Substitutions in a minibinder against a DinB family protein

The target was a DinB family protein from Actinomycetes.

Target sequence: MLARDDVAVRPAPAVWSPLEYACHVRDVFVVFADRATLMLTEDGPRFADWDQDAAAIAGRYWEQDPHRVAEELAEQGSHLSAVFAAVPPQSWARTGLRSNGSSFTVDSLGRYLLHDVVHHVADVSG

Starting binder sequence: QSPYQKLFTLLAKATRIAAGMVLVRSEGEGEEEEEELEEALEELLEEYEELEREFEEFDEEFDAEEFGEPPPFP

Modelled complex:
Amino acid sequence: MLARDDVAVRPAPAVWSPLEYACHVRDVFVVFADRATLMLTEDGPRFADWDQDAAAIAGRYWEQDPHRVAEELAEQGSHLSAVFAAVPPQSWARTGLRSNGSSFTVDSLGRYLLHDVVHHVADVSG
Amino acid sequence: QSPYQKLFTLLAKATRIAAGMVLVRSEGEGEEEEEELEEALEELLEEYEELEREFEEFDEEFDAEEFGEPPPFP
Repeated sequence: MLARDDVAVRPAPAVWSPLEYACHVRDVFVVFADRATLMLTEDGPRFADWDQDAAAIAGRYWEQDPHRVAEELAEQGSHLSAVFAAVPPQSWARTGLRSNGSSFTVDSLGRYLLHDVVHHVADVSG
Repeated sequence: QSPYQKLFTLLAKATRIAAGMVLVRSEGEGEEEEEELEEALEELLEEYEELEREFEEFDEEFDAEEFGEPPPFP
């Protein structure tokens, strides 16, 4: 049975702890919900790169409270699901631009989101 | 049912597993709770792999060409 501080312990210096991965997934939910919302309400918005390592440091993921993170995961995951569930059929093709000018769609954003989340949930589980 | 509906279902399941695992590891919950979450994770991964195949078939009907790979994060 793992103690609370084990959830925040990195298994190696370059490998996030379960808590850090959970914080990452929460923030992915926030970023992707915001991007999907803009792509649904504006034409071709352009997005700066999101630096997940910088976000983890700025957010001090290793210090966050596991109970609060679990609550935020549920809240942000529910919000994200609602955003994608409300996408009209004709809007899945709406685009956004990466910082380098290449395009992606609401469709490809959702698929990338699922891929990223599923793999990081496995990382949270260790 | 479209692959997008399954996508949202899997996102909800992944969310519940992630939240549950954080709590189990932080509170020192019993091995039974952790085992149940691990079983749910295995089921999620199987369902995810099936959904990936459904999207590949969907893409073939909609647009048969592979377009350039996007960066890992859009």

All structures and binding outcomes described here were predicted by computation, and none was measured.

The first mutant, L11->G, ranked far lower than its parent, the starting binder. L11, in the binder's first helix, had rested against L113, L114 and V117 on a target helix. With glycine, the binder could not be placed reliably. Glycine has no side chain to cover this hydrophobic patch and also destabilizes helices, so either effect could have contributed.

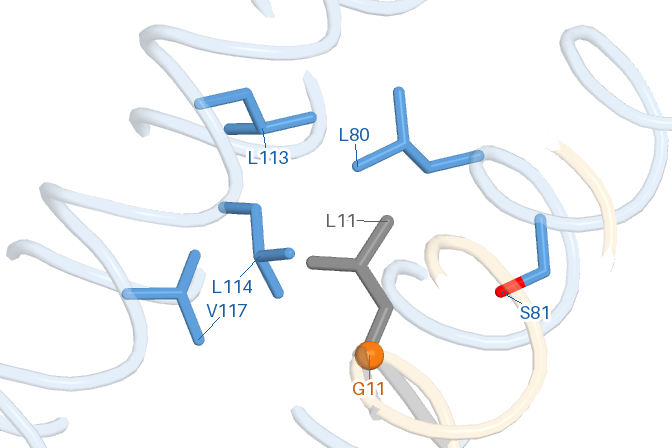
L11->G is shown near target L113, L114 and V117, with the old side chain gray, the new one orange and target residues blue. The close-ups each come from a single predicted structure, whose polar contacts are dashed; some don't hold up in repeat predictions, and the text doesn't count them.

T15->I/R25->E, both in the first helix, ranked far worse. The isoleucine kept the threonine's contact with target F29 and added G77. The arginine had touched target V7 and hydrogen-bonded to the backbone of S125, whereas the glutamate lay against P18. The binder moved, losing contacts with target D107, A70 and P66. Charge reversal was a plausible cause, but the substitutions were not tested separately.

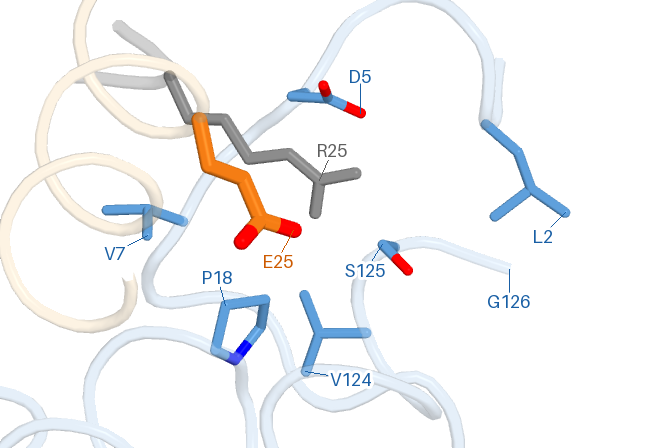
R25->E is shown with target D5, V7, P18 and S125.

Y4->E/F73->Y left the ranking about level. Early in the first helix, the glutamate still touched target W92, but a hydrogen bond to D107 gave way to a close approach of like charges. In the binder's tail, F73 had nestled among target V28, F32, W50 and Y112, while the tyrosine only grazed that site. Neither original side chain appeared essential.

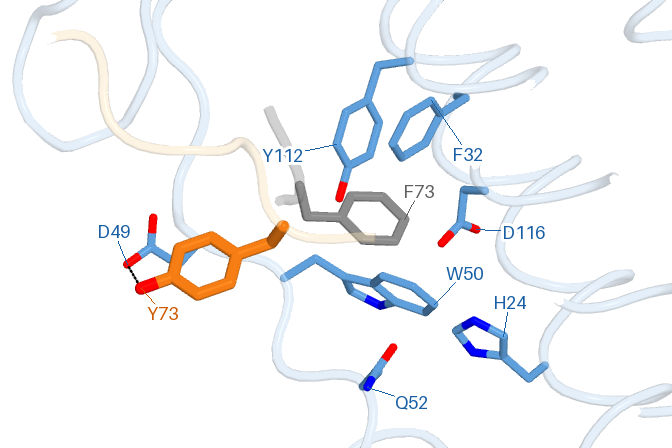
F73->Y is shown with target F32, W50 and Y112.

With S26->A, the rank again hardly moved. At the end of the first helix, alanine kept the serine's contact with target P66 and added V7 and a backbone hydrogen bond with R4, while binder F73 lost contacts. The serine hydroxyl seemed dispensable, but the parent was retained.

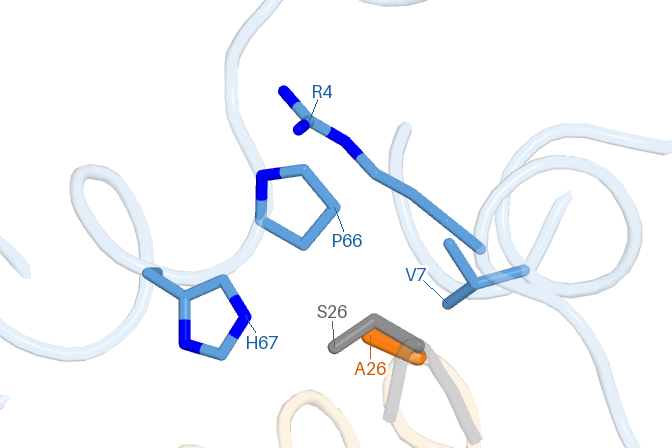
S26->A is shown with target R4, V7 and P66.

The mutant L7->E/E31->F ranked lower. Binder L7 had lain against target G110, and the glutamate met L114 instead, while binder L11 lost L113 and L114. In the second helix, position 31 went from no lasting contact to brushing target M1. Placing a charge beside the hydrophobic patch may have been the larger cost.

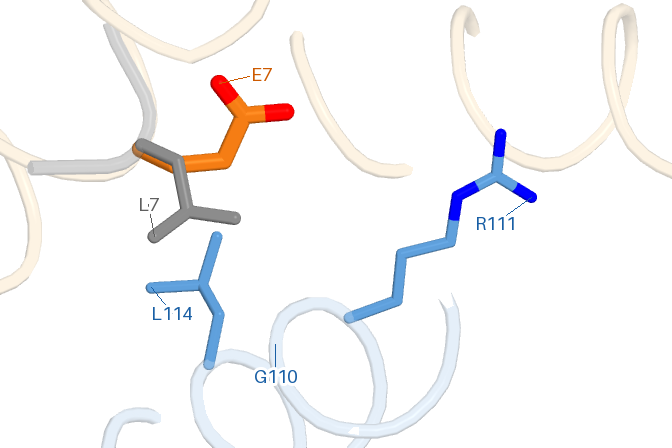
L7->E is shown with target G110, R111 and L114.

I17->H/L41->I also ranked below the parent. In the first helix, the more polar histidine nearly lost the isoleucine's contact with target V121. In the second, position 41 moved from target A122 to V121. Weaker nonpolar cover there may have outweighed contacts gained by binder L11 and L45.

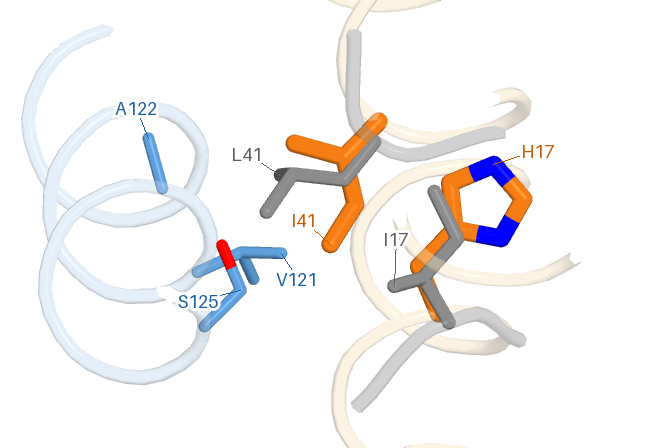
I17->H and L41->I are shown with target V121, A122 and S125.

A19->P ranked worse. The alanine had touched target A70, and proline added L73 and A74, but binder I17 and F73 lost contacts. Proline cannot donate a backbone hydrogen bond, so it probably strained the first helix despite touching more of the target.

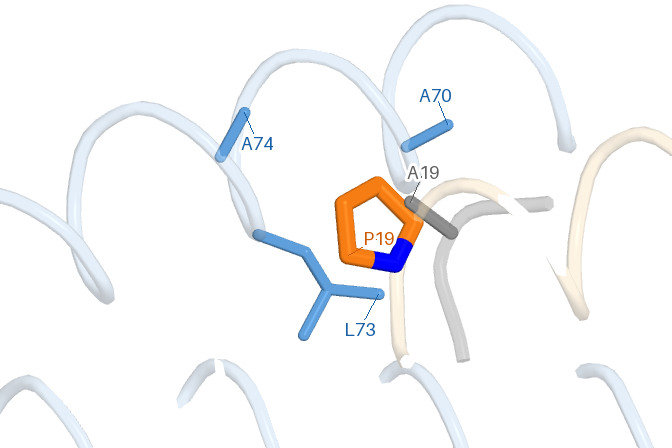
A19->P is shown with target A70, L73 and A74.

A lower rank followed A18->V/S26->D. In the first helix, A18 had only skimmed target L73, V121 and V124, whereas valine pressed against Y21, A22 and L73. The aspartate kept target P66 and hydrogen-bonded to H67. However, the binder shifted, and its R25, L41 and F73 lost interactions. Both new residues are poorer helix formers than alanine, and either could have been responsible.

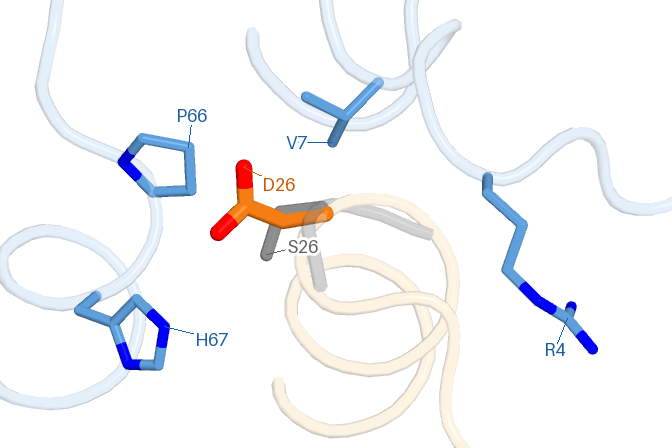
S26->D is shown with target R4, V7, P66 and H67.

L23->M/G30->S ranked about even with the parent. Methionine, similarly sized and nonpolar, took over the leucine's contacts with target H67 and A70. Position 30, in the loop between the binder's helices, made no lasting target contact as either residue.

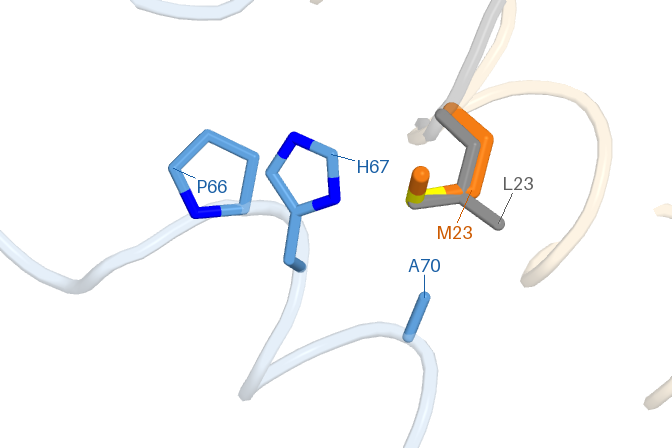
L23->M is shown with target P66, H67 and A70.

The pair L10->A/R25->L ranked worse. Alanine at 10, in the first helix, still reached target L114. Leucine at 25 kept target V7 and added P18, but lost the hydrogen bond to S125. The binder settled differently, and its E27 stopped hydrogen-bonding to target H67. Both mutants lacking R25 had thus moved and ranked lower, although each carried another substitution.

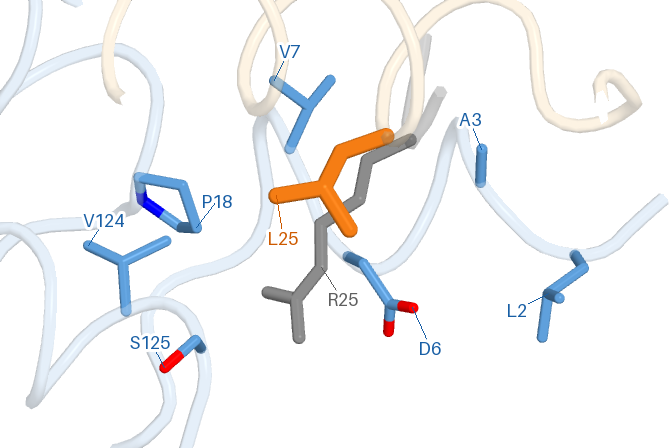
R25->L is shown with target D6, V7, P18 and S125.

S26->E/E29->V ranked lower too. The glutamate kept target P66 and made the backbone hydrogen bond with R4 seen for alanine. The valine just reached R4 from a binder loop position that had been free. Binder E27 lost its bond to target H67, and P74 lost Y112. As with aspartate, an acid at 26 may have been unfavorable, but it was not tested alone.

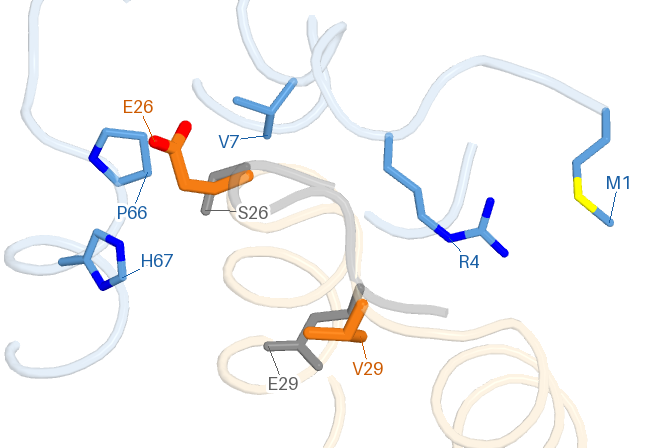
S26->E and E29->V are shown with target R4, P66 and H67.

L10->G/F73->Y ranked beneath the parent. Glycine gave up target L114, and the tyrosine left the site around F32 and W50 to graze H120. The binder moved, breaking the salt bridge from its D59 to target R111 and the backbone bond from its P74 to R35. Since F73->Y had been tolerated in another mutant, suspicion fell mainly on the glycine within the helix.

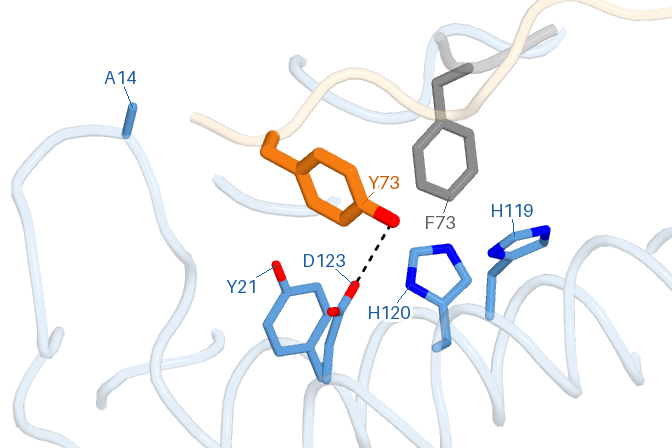
F73->Y is shown near target H119 and H120, with the old binder overlaid on the new pose.

F8->L/P71->G ranked higher and became the parent. In the first helix, F8 had contacted target F84, A85 and W92, and leucine kept F84 and A85 while trading W92 for S81. In the tail, P71 had brushed target R98 and Y112, whereas glycine made no lasting contact. Leucine may have fitted the target helix better, or glycine may have relaxed the tail; their contributions were not separated.

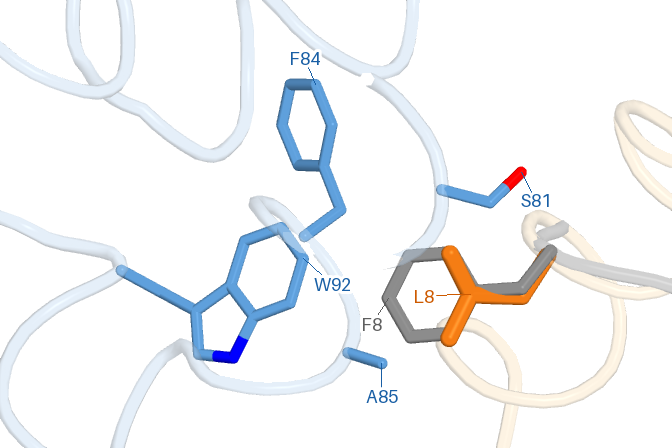
F8->L is shown with target S81, F84, A85 and W92.

On this new parent, P70->K made little difference to the rank and was not kept. The tail proline had leaned on target Y112, while lysine only skimmed R98. Contacts gained by binder L11 and F62 may have offset the loss.

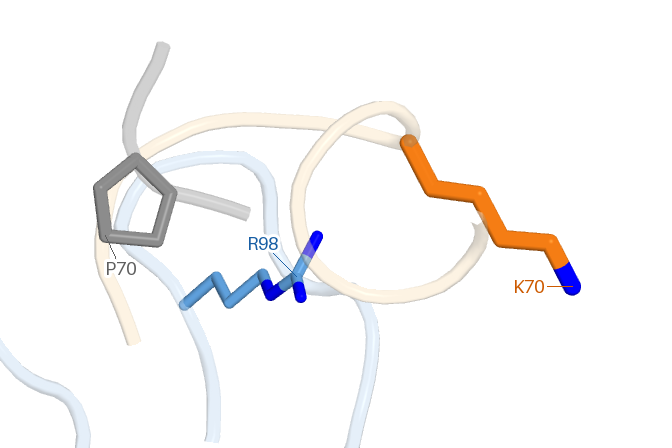
P70->K is shown near target R98, with the old binder overlaid on the new pose.

A18->L ranked better and was carried forward. The parent's alanine had contacted target V121, but leucine spanned A22, V25, L73, V121 and V124, a hydrophobic pocket between target helices. It probably filled space that alanine left empty, with more reach and better helix compatibility than the valine tried earlier. Binder R25 lost its bond to target S125, so that bond was apparently not essential.

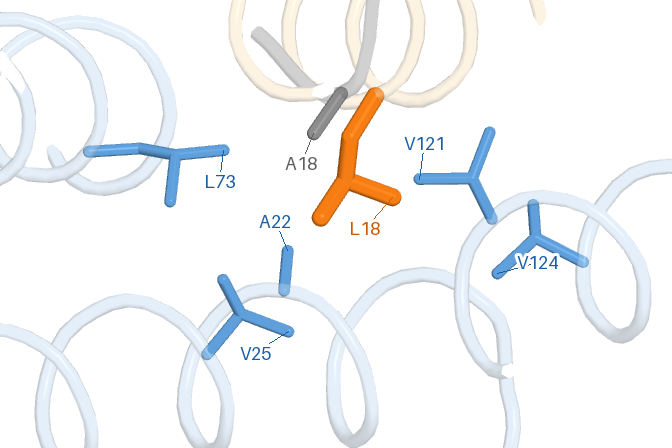
A18->L is shown with target A22, V25, L73, V121 and V124.

Y4->H/F73->N ranked about the same as that parent and was not adopted. Histidine preserved both the contact with target W92 and the hydrogen bond to D107. Asparagine abandoned target F32, W50 and Y112, and binder P74 lost R35 and F104. This again suggested that the end of the tail added little to predicted binding.

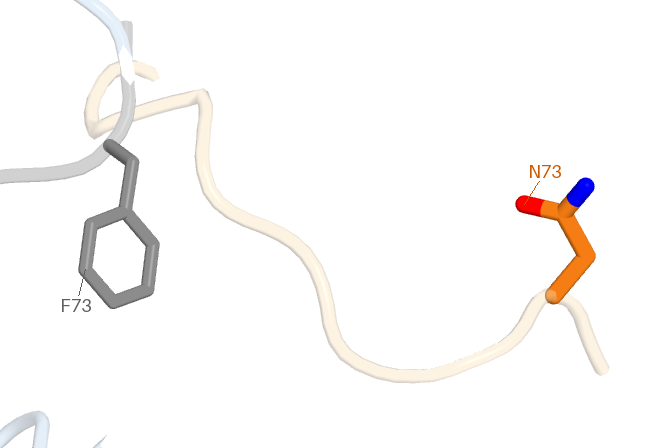
F73->N is shown with the old binder overlaid on the new pose and no target residue near enough to draw.

The best design overall was F8->L/A18->L/P71->G. It ranked far higher than the starting binder, and its interface was predicted with confidence.

Final binder sequence: QSPYQKLLTLLAKATRILAGMVLVRSEGEGEEEEEELEEALEELLEEYEELEREFEEFDEEFDAEEFGEPGPFP

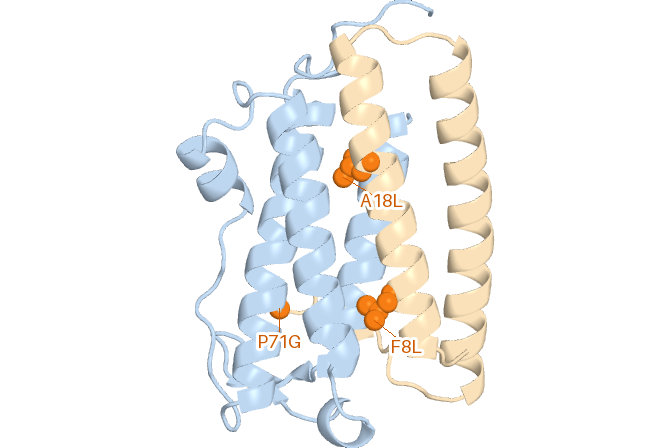
The final complex is shown with the target pale blue, the binder pale orange and side chains that differ from the start as orange spheres.

The predictions favored an intact first helix presenting a nonpolar face to this target. The clearest single-substitution evidence supported binder L11, against target F29, L113, L114 and V117, and binder L18, in the pocket bounded by A22, V25, L73, V121 and V124. Paired substitutions gave weaker support for leucines at binder positions 7, 8 and 10, isoleucine at 17, a small uncharged residue at 26, and arginine at 25, which finally formed a salt bridge with target D6. Binder Y48, F55 and D59 covered the target helix from R111 to V118 but were never varied. Binder positions 4, 23, 30, 70 and 73 tolerated change. The predictions argued against glycine or proline within the first helix and, less firmly, against acids at 7, 25 and 26 or a polar residue at 17.